The site on this DUF4397 domain-containing protein from Halomicroarcula poses a problem of mixed chemistry. It consists largely of loops, where proline and phenylalanine rings lie among acidic side chains and exposed backbone. A binder has to cover this surface while compensating any polar group that it takes out of water.

Target sequence: MTPDRRDVLRGIAATGTASAIAGVASAHDDDDDDDYDDEDALVRVVHASPDAPDVDVYVDGDRVLRDVEYGTISDYLRVEPDEYEVKITAAGDRDAIVFEDDLELEEDEAYTVVATGEFEEDDFEVFVYEDDRSTRRDRARVRVIHASPDAPDVDVTLDEGDTVLVEDLEFGEESDYLTVKPDRYELEVRPASSKNDNPFDAEFDARLRRGRVYTIVATGFFMPDKAAEYEVFDLLAAVDARRDGDDDDH

The starting design is a helical minibinder of 64 residues: SLVQHNLKITLSYLESQEVKPGNKKEKKRLIALLKSLVKNGAEDEEIIAAQREAMDFIKYIKKQ

A model of the two together, with the target as the first chain:
């Protein structure tokens, strides 16, 4: 077990290195902004396909993200509600298309687009999840997305299985958002079963802060040969929302 | 090791799967195979192949 997995879980912020803000920020145009410009949609991308190359993301033919590497969570992009053609390619090769589809983004909605699947098996997959960014003053909220393409259905537990946070989550599914006490959690991932035996051999520390909303993405490979060649099973954490005015614990 | 630990995970996961009557024989065969590999100290390649076969079977029955 390497400390890098723990650092990834604890250190994830929505500070993606996407160069796309300029193209999508033009949806905010310097047109007359009124109080109801909150009609925009929000969208972000997670690269969770553990054997895929770095990717570029195109929206209506414009490259909005470039060189997105595995484990990257982009910033939210603010766009007008519309139907967009989304194309994902190998980085640096716009003709090497790995995904292409239309995506309808609705006003006042936020979306997380997760690229996953086994690229080398021609099973690159993209899932779109609606985000509930509602904050609580004194609580944290968290959901889990199962995006590990070869892992069993999972339970997520605490306290050596005594507390079950998420039950029977299969690949491509998301849990409900849970409201939890702000704390440092040691998450356990287990194959879904009535006995919750045999947790995955990994440590998943999550610091969940009050007033924040999180999405945890299970990703990487369960099978040991793929994990050794590419990326091992791990949890990524994204911040969906923060309450205005205070990012720090005092 | 990760290989041996994941073998135990795979076995437990397979044992927990409810299957239609037509799949009971294959489930039983795979359980016996995995248990044998746990006991016999098999080589990693053999363990991984059996784990993959079991995981593929589970994927198959969940699509039915």
């Amino acid at each position: 077990m390497t400390p890098d997995r723990r650092d990834v879980l604890r250190g994830i912020a929505a500070t993606g290195t996407a160069s796309a803000i300029a193209g999508v920020a033009s949806a905010h145009d310097d047109d007359d902004d009124d109080d109801y410009d909150d009609e925009d949609a929000l969208v972000r991308v997670v690269h969770a396909s553990p054997d895929a190359p770095d990717v570029d993301v195109y929206v209506d033919g414009d490259r909005v993200l470039r060189d997105v590497e595995y484990g990257t969570i982009s910033d939210y992009l603010r766009v007008e509600p519309d139907e967009y053609e989304v194309k994902i390619t190998a980085a640096g090769d716009r003709d090497a298309i790995v995904f292409e589809d239309d995506l309808e983004l609705e006003e006042d909605e936020a979306y997380t687009v997760v690229a996953t699947g086994e690229f080398e098996e021609d099973d690159f997959e993209v899932f779109v999840y609606e985000d509930d960014r509602s904050t609580r003053r004194d609580r944290a909220r968290v959901r889990v997305i199962h995006a590990s393409p070869d892992a069993p259905d999972v339970d997520v537990t605490l306290d050596e299985g005594d507390t079950v946070l998420v039950e029977d989550l299969e690949f491509g599914e998301e849990s409900d958002y849970l409201t939890v006490k702000p704390d440092r959690y040691e998450l356990e991932v287990r194959p879904a079963s009535s006995k919750n035996d045999n947790p995955f051999d990994a440590e998943f520390d999550a610091r969940l802060r009050r007033g924040r909303v999180y999405t945890i993405v299970a990703t990487g490979f369960f099978m040991p040969d793929k994990a050794a060649e590419y990326e091992v099973f791990d949890l990524l954490a994204a911040v969906d929302a923060r309450r205005d005015g205070d990012d720090d614990d005092h | 090791s990760l290989v041996q630990h994941n073998l135990k995970i795979t076995l437990s996961y397979l044992e927990s799967q409810e299957v239609k009557p037509g799949n009971k024989k294959e489930k039983k065969r795979l359980i016996a195979l995995l248990k044998s590999l746990v006991k016999n100290g098999a080589e990693d390649e053999e363990i991984i192949a059996a784990q993959r076969e079991a995981m593929d079977f589970i994927k198959y029955i969940k699509k039915q």

All structures, and all judgments of whether binding rises, falls or holds, are computed rather than measured. Each variant is made from the incumbent, the best design so far, and compared with it.

## Variant 1: H5R/I48M

In binder helix 1, His5 hydrogen-bonds to the backbone of target Pro199 and rests against Asp201. In helix 3, Ile48 lies against target Pro224 and Asp225. H5R/I48M is predicted to render the binder far less potent at binding than the starting design. No reliable bound arrangement emerges, so contacts cannot say which mutation is responsible.

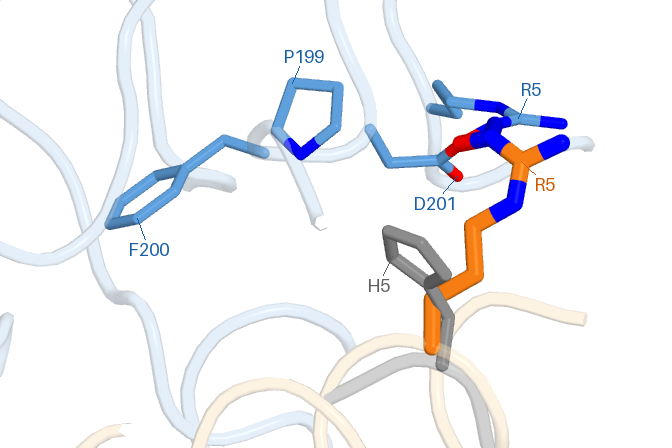
H5R near target Arg5, Pro199, Phe200 and Asp201, with the old side chain in gray, the new one in orange and target residues in blue. These views use one predicted model apiece and draw its polar contacts as dashes; the text counts only contacts that most of the models share.

## Variant 2: I9M/Y13F

Binder Ile9, in helix 1, sits among target Pro191, Asn198, Phe200 and Phe222. A turn along, Tyr13 meets target Pro152 and Pro191 and hydrogen-bonds to the backbone and side chain of Asp153. The predicted effect of I9M/Y13F on binding is strongly negative. The binder cannot be placed with confidence. Losing the tyrosine hydroxyl or the branched shape of isoleucine could each be costly, but the two are not separated here.

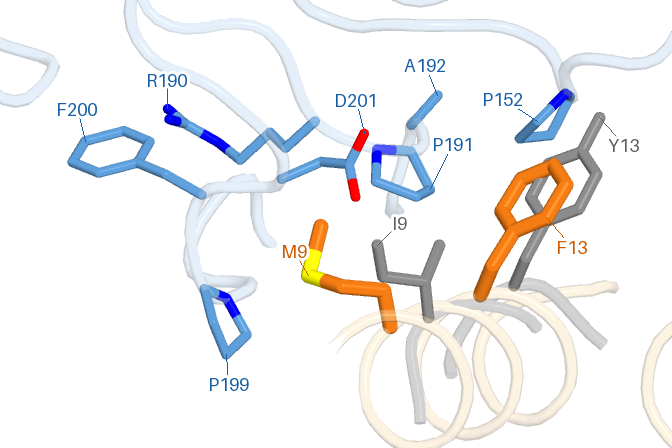
I9M/Y13F with target Pro152, Pro191, Pro199 and Phe200.

## Variant 3: H5N

This mutation changes only binder His5, the partner of target Pro199 and Asp201. With H5N, the binder's modelled hold on the target is essentially unchanged. Asparagine keeps both the backbone hydrogen bond and the Asp201 contact, and binder Met55 gains contact with target Phe222. A smaller polar side chain apparently does the same job. The starting design remains the incumbent.

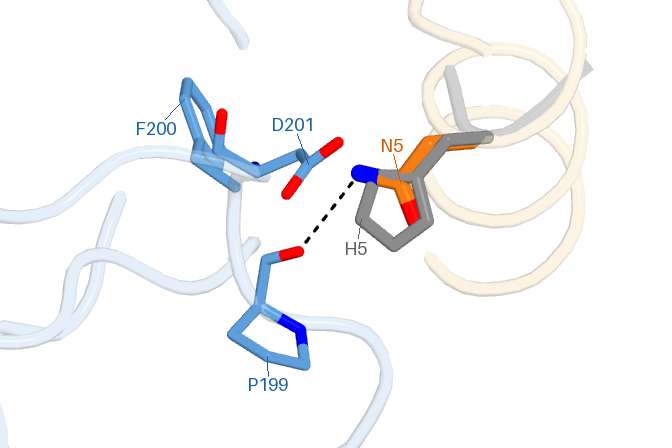
H5N beside target Pro199, Phe200 and Asp201.

## Variant 4: T10W/R52F

Binder Thr10, in helix 1, only grazes target Phe222, while Arg52, in helix 3, lies along target Met223 and forms a salt bridge with Asp225. The T10W/R52F variant is predicted to engage the target far less strongly than the incumbent does. Its position on the target is uncertain. Phenylalanine cannot keep the salt bridge, and tryptophan may crowd the interface.

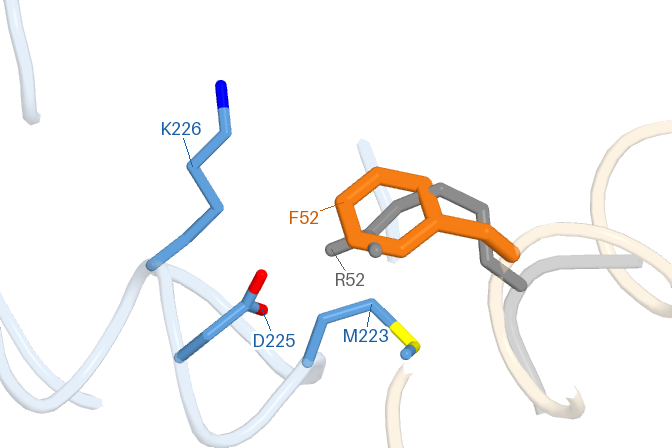
R52F, overlaid on the incumbent's pose, with target Met223, Asp225 and Lys226.

## Variant 5: K8Y/Y13K

Binder Lys8, in helix 1, brushes target Asn198, and Tyr13 spans target Pro152, Asp153 and Pro191. Against the incumbent, the computed outcome for K8Y/Y13K is a large loss. There is no dependable complex to inspect. Lysine might in principle pair with target Asp153, but it is probably a poor substitute for a ring against prolines. The new tyrosine may also contribute.

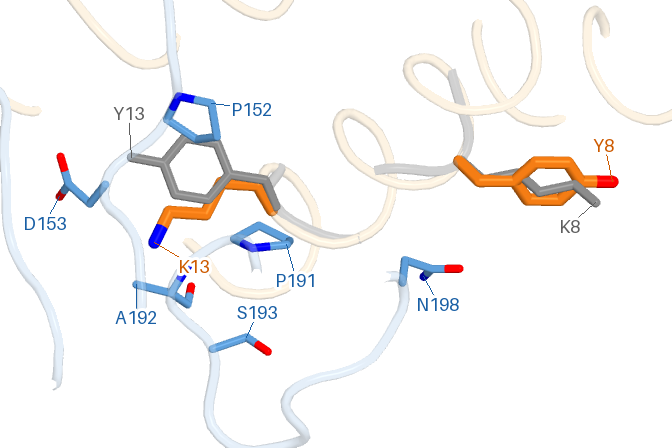
K8Y/Y13K, overlaid on the incumbent's pose, with target Pro152, Asp153, Pro191 and Asn198.

## Variant 6: K62H

Near the end of helix 3, binder Lys62 forms a salt bridge with target Asp153. K62H is expected to make the binder less potent at binding than the incumbent. Histidine scarcely reaches the aspartate. It is shorter than lysine and mostly uncharged at neutral pH, so the missing ion pair is the likely cause.

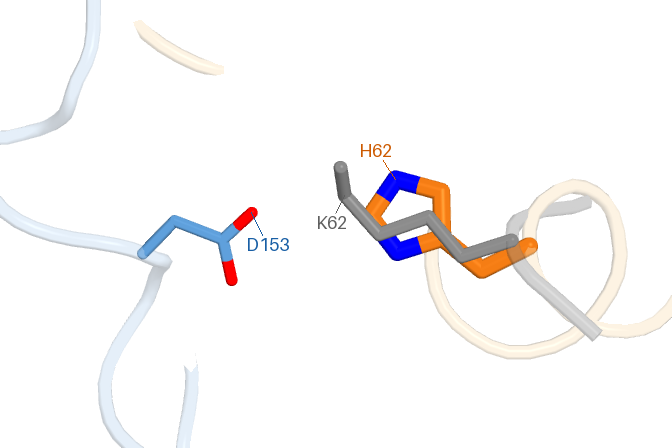
K62H opposite target Asp153.

## Variant 7: S16N/I48K

Binder Ser16, in helix 1, touches target Ser193, and Ile48 covers target Pro224 and Asp225. The modelled effect of S16N/I48K on binding is sharply negative. No convincing binding mode is found. A charged side chain may sit badly over the proline despite the nearby aspartate, though the larger residue at binder position 16 could also be to blame.

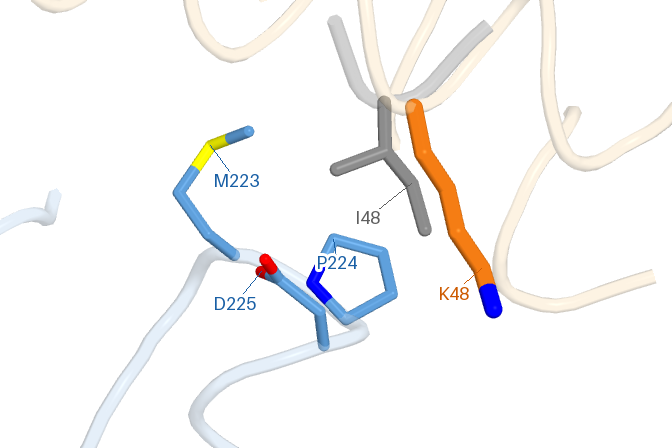
I48K beside target Met223, Pro224 and Asp225.

## Variant 8: V3K/I48N

Binder Val3 and Ile48 approach target Pro224 from helices 1 and 3, and Ile48 also meets target Asp225. With V3K/I48N, the predicted hold on the target loosens greatly. The complex is too uncertain to yield contacts. Both mutations put polar groups where hydrocarbon met the proline ring, which suggests that this patch prefers nonpolar cover.

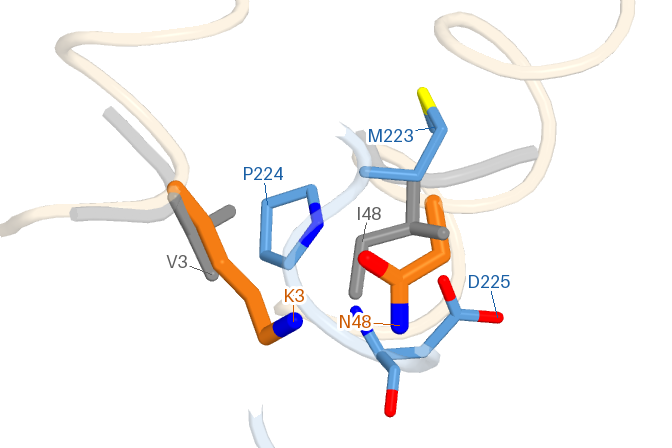
V3K/I48N, overlaid on the incumbent's pose, around target Met223, Pro224 and Asp225.

## Variant 9: H5I

Binder His5, which bonds to the backbone of target Pro199 and touches Asp201, becomes isoleucine. The H5I variant is computed to engage the target much less strongly than the incumbent does. It has no well-defined pose. Histidine and asparagine can both donate a side-chain hydrogen bond and isoleucine cannot, so that bond probably matters.

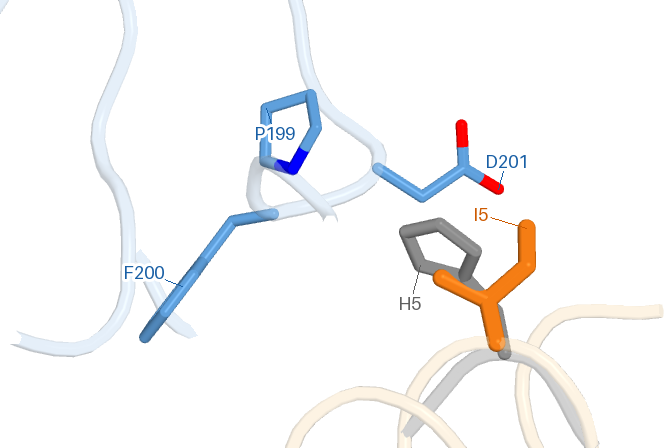
H5I, overlaid on the incumbent's pose, with target Pro199, Phe200 and Asp201.

## Variant 10: L2F/S12R

In helix 1, binder Leu2 rests on target Pro224, and Ser12 makes only glancing contact with target Asn198. The predicted outcome for L2F/S12R, relative to the incumbent, is a loss. The phenylalanine keeps target Pro224 and adds Ala227 and Val232. The arginine pairs with target Asp197 but also comes close to Lys195. Repulsion from that lysine may outweigh the added contacts, or the ring may fit less well than leucine.

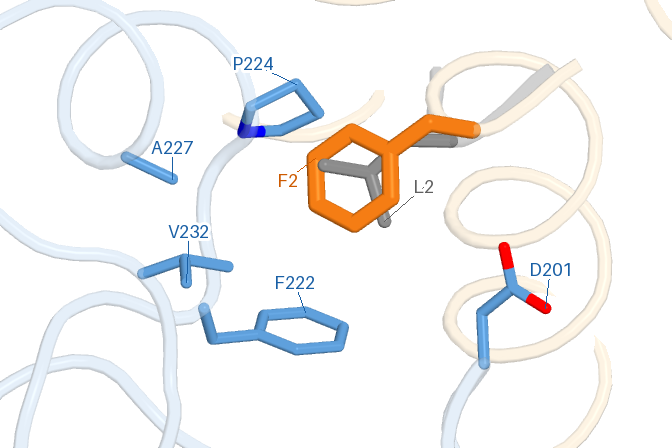
L2F among target Phe222, Pro224, Ala227 and Val232.

## Variant 11: N6R/K39E

Binder Asn6, in helix 1, hydrogen-bonds to the backbone of target Phe222 and lies against that residue and Pro224. Binder Lys39, in helix 2, has no consistent target contact. N6R/K39E is predicted to render the binder more potent at binding, and this variant becomes the incumbent.

Arg6 keeps the asparagine's contacts and adds a hydrogen bond to the backbone of target Phe200 and a salt bridge with Asp201. Binder His5 also bonds to the target Phe200 backbone, giving up its contact with Asp201. Binder Glu39 still has no steady partner on the target. The long, positive arginine is the more plausible source of the gain, although neither mutation is tested alone.

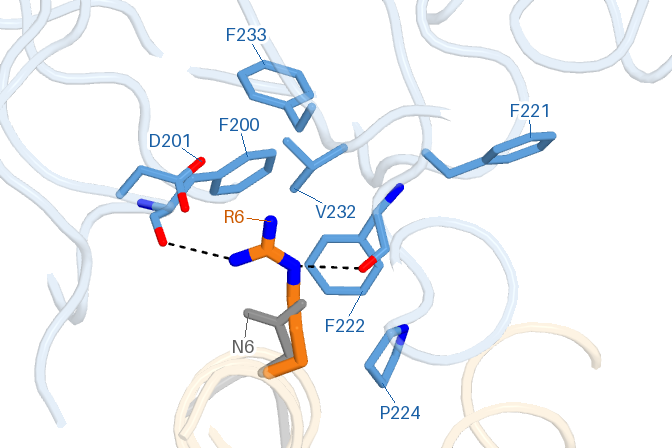
N6R with target Phe200, Asp201, Phe222 and Pro224.

## Variant 12: V3L

In the new incumbent, binder Val3 still sits against target Pro224. The computed effect of V3L on binding is negative. Leucine keeps that contact, but binder Ile48 loses its own with the same proline. The extra carbon may upset the way the two helices share the ring.

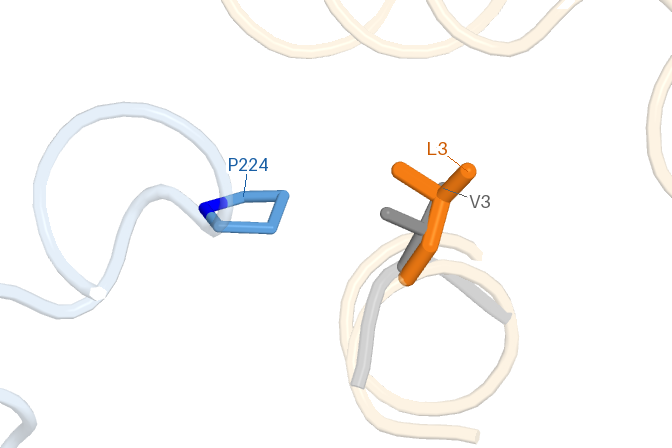
V3L against target Pro224.

## Variant 13: L2N

Binder Leu2 provides another nonpolar contact with target Pro224. With L2N, the binder's hold is predicted to loosen markedly. Asparagine leaves the proline and merely skims target Asp201, while binder Tyr13 gains packing against target Asp153. The loss of hydrophobic cover at the start of helix 1 is the likely explanation.

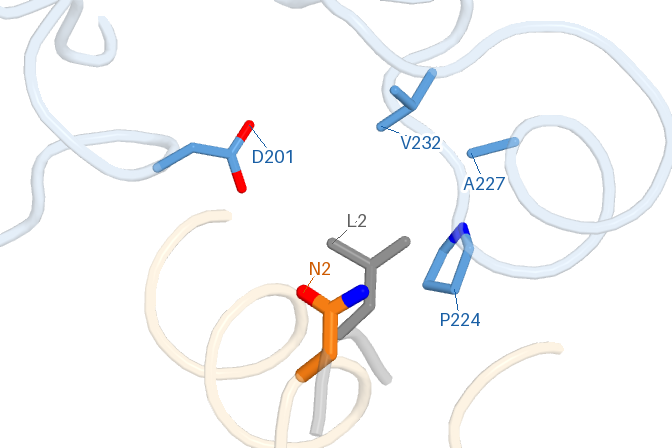
L2N with target Asp201, Pro224, Ala227 and Val232.

## Variant 14: I9F

Binder Ile9 nestles among target Pro191, Phe200 and Phe222 in the incumbent. The I9F variant is expected to engage the target far less strongly. Phenylalanine retains those neighbors and also reaches target Pro152 and Arg190, so the contacts alone do not explain the drop. The ring may be too bulky for helix 1 to seat well.

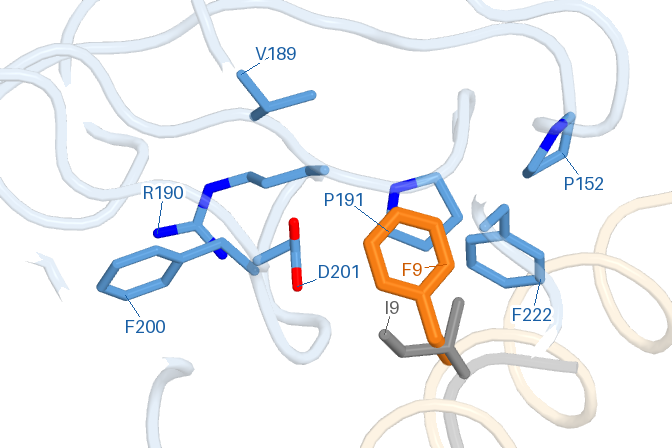
I9F among target Pro152, Arg190, Pro191, Phe200 and Phe222.

## Variant 15: V3A

This mutation shortens binder Val3 where it meets target Pro224. Measured against the incumbent's prediction, the computed outcome for V3A is a loss. Alanine still touches the proline, but binder Arg6 loses its hydrogen bond to the backbone of target Phe200. Since leucine also does worse, valine's intermediate size may help to position the surrounding side chains.

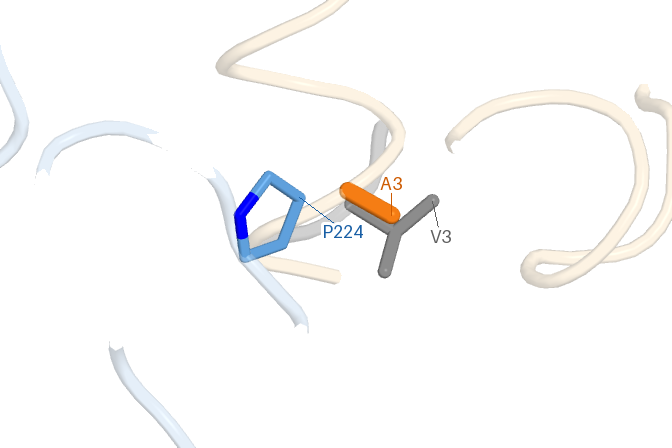
V3A against target Pro224.

## Variant 16: H5N/S12D

Binder His5 now bonds to the backbones of target Pro199 and Phe200, while Ser12 hardly meets target Asn198. H5N/S12D is predicted to make the binder more potent at binding, and both mutations join N6R/K39E in the incumbent.

Asn5 hydrogen-bonds to the backbones of target Pro199 and Asp201 and lies against Phe200 and Asp201. Binder Asp12 contacts and hydrogen-bonds to target Asn196 and Asn198. Binder Leu2, Lys8 and Ile9 pick up target Val232, Asn198 and Pro199, respectively, although Arg6 loses its bond to the target Phe200 backbone. H5N alone is neutral in the starting design, which points toward the aspartate, a good acceptor for asparagine amides. The background has since changed, however, so the mutations may act together.

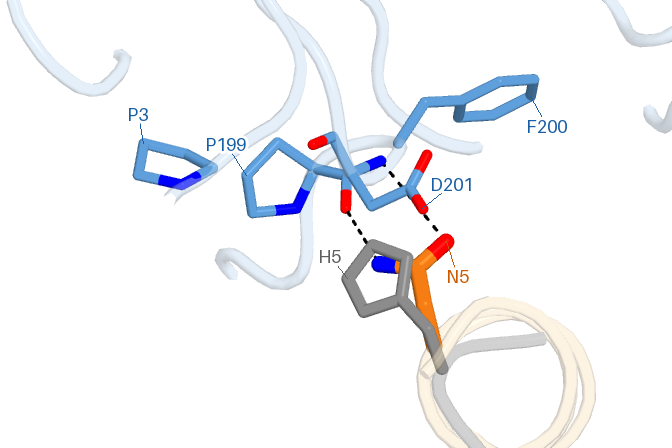
H5N with target Pro199, Phe200 and Asp201.

## Variant 17: M55E

Binder Met55, in helix 3, lies against target Pro152 and Phe222. The predicted effect of M55E on binding is strongly negative. Glutamate touches target Met223 and forms a salt bridge with Lys226, but it also approaches Glu118 and Asp150. Binder Leu2, Ile9 and Asp12 lose packing against target Val232, Pro199 and Asn198, respectively. Charge repulsion and lost nonpolar contact probably outweigh the new ion pair.

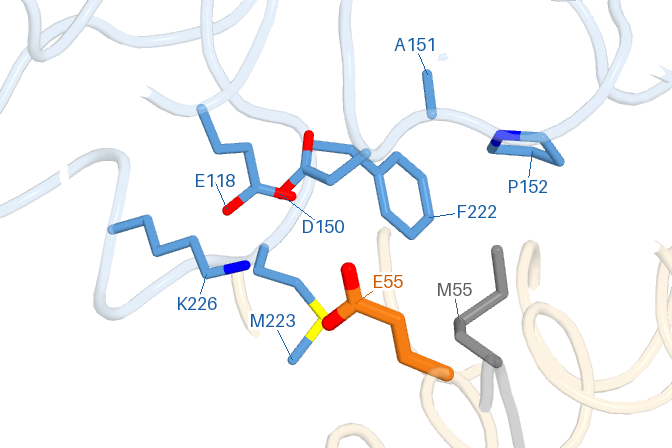
M55E among target Glu118, Asp150, Pro152, Phe222, Met223 and Lys226.

## Variant 18: Q51I

Binder Gln51, in helix 3, contacts target Met223 and Pro224. With Q51I, the modelled hold on the target tightens, and the variant becomes the incumbent. Isoleucine touches only target Met223, and binder Arg6 gains packing against target Phe200. A hydrocarbon side chain probably suits the methionine better than an amide that has to shed water to lie there.

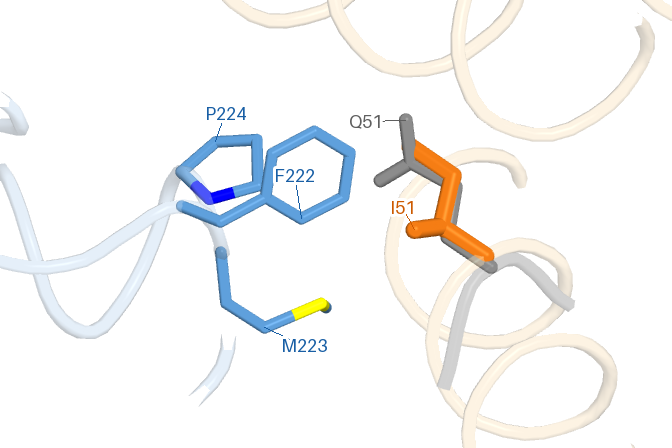
Q51I beside target Phe222, Met223 and Pro224.

## What the predictions favor

The best design overall is H5N/N6R/S12D/K39E/Q51I, which is predicted to bind far better than the start: SLVQNRLKITLDYLESQEVKPGNKKEKKRLIALLKSLVENGAEDEEIIAAIREAMDFIKYIKKQ

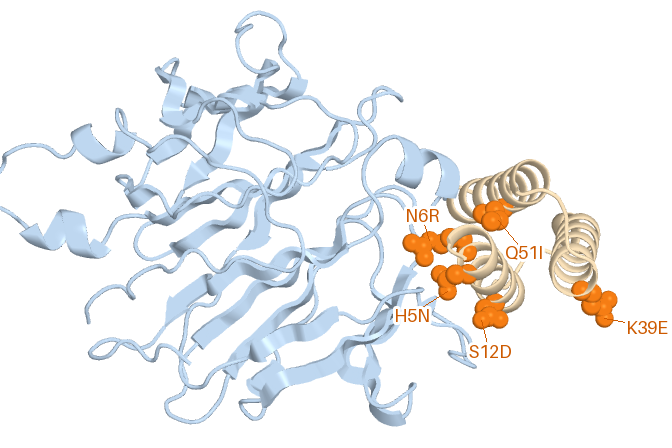
The whole final complex, with the target in pale blue, the binder in pale orange and the side chains that differ from the start as orange spheres.

The predictions favor an interface carried by binder helices 1 and 3, with nonpolar side chains of closely matched size. Binder Leu2, Val3 and Ile48 surround target Pro224, and Ile9 fits among target Pro191, Phe200 and Phe222. Binder Ile51 meets target Met223, while Met55 covers target Pro152 and Phe222. Binder Tyr13 lays its ring against target prolines and bonds to the Asp153 backbone. The case for binder Tyr13 and Ile48 is less direct, because they change only in paired mutations.

Around this core, the favored polar residues each have a partner. Binder position 5 takes asparagine or histidine to bond to the target backbone, and arginine at 6 bonds to the backbone of target Phe222, though its earlier salt bridge is absent from the final complex. Aspartate at 12 bonds to target Asn198. Binder Arg52 and Lys62 pair with target Asp225 and Asp153, respectively.

The predictions disfavor a small polar residue at binder position 2, a step up or down in size from valine at 3, a nonpolar residue at 5, an aromatic ring at 9, an acid at 55 and a shorter, mostly neutral residue at 62. Added contacts or a new salt bridge are not enough for a predicted gain when the side chain also brings excess bulk or sits beside a like charge.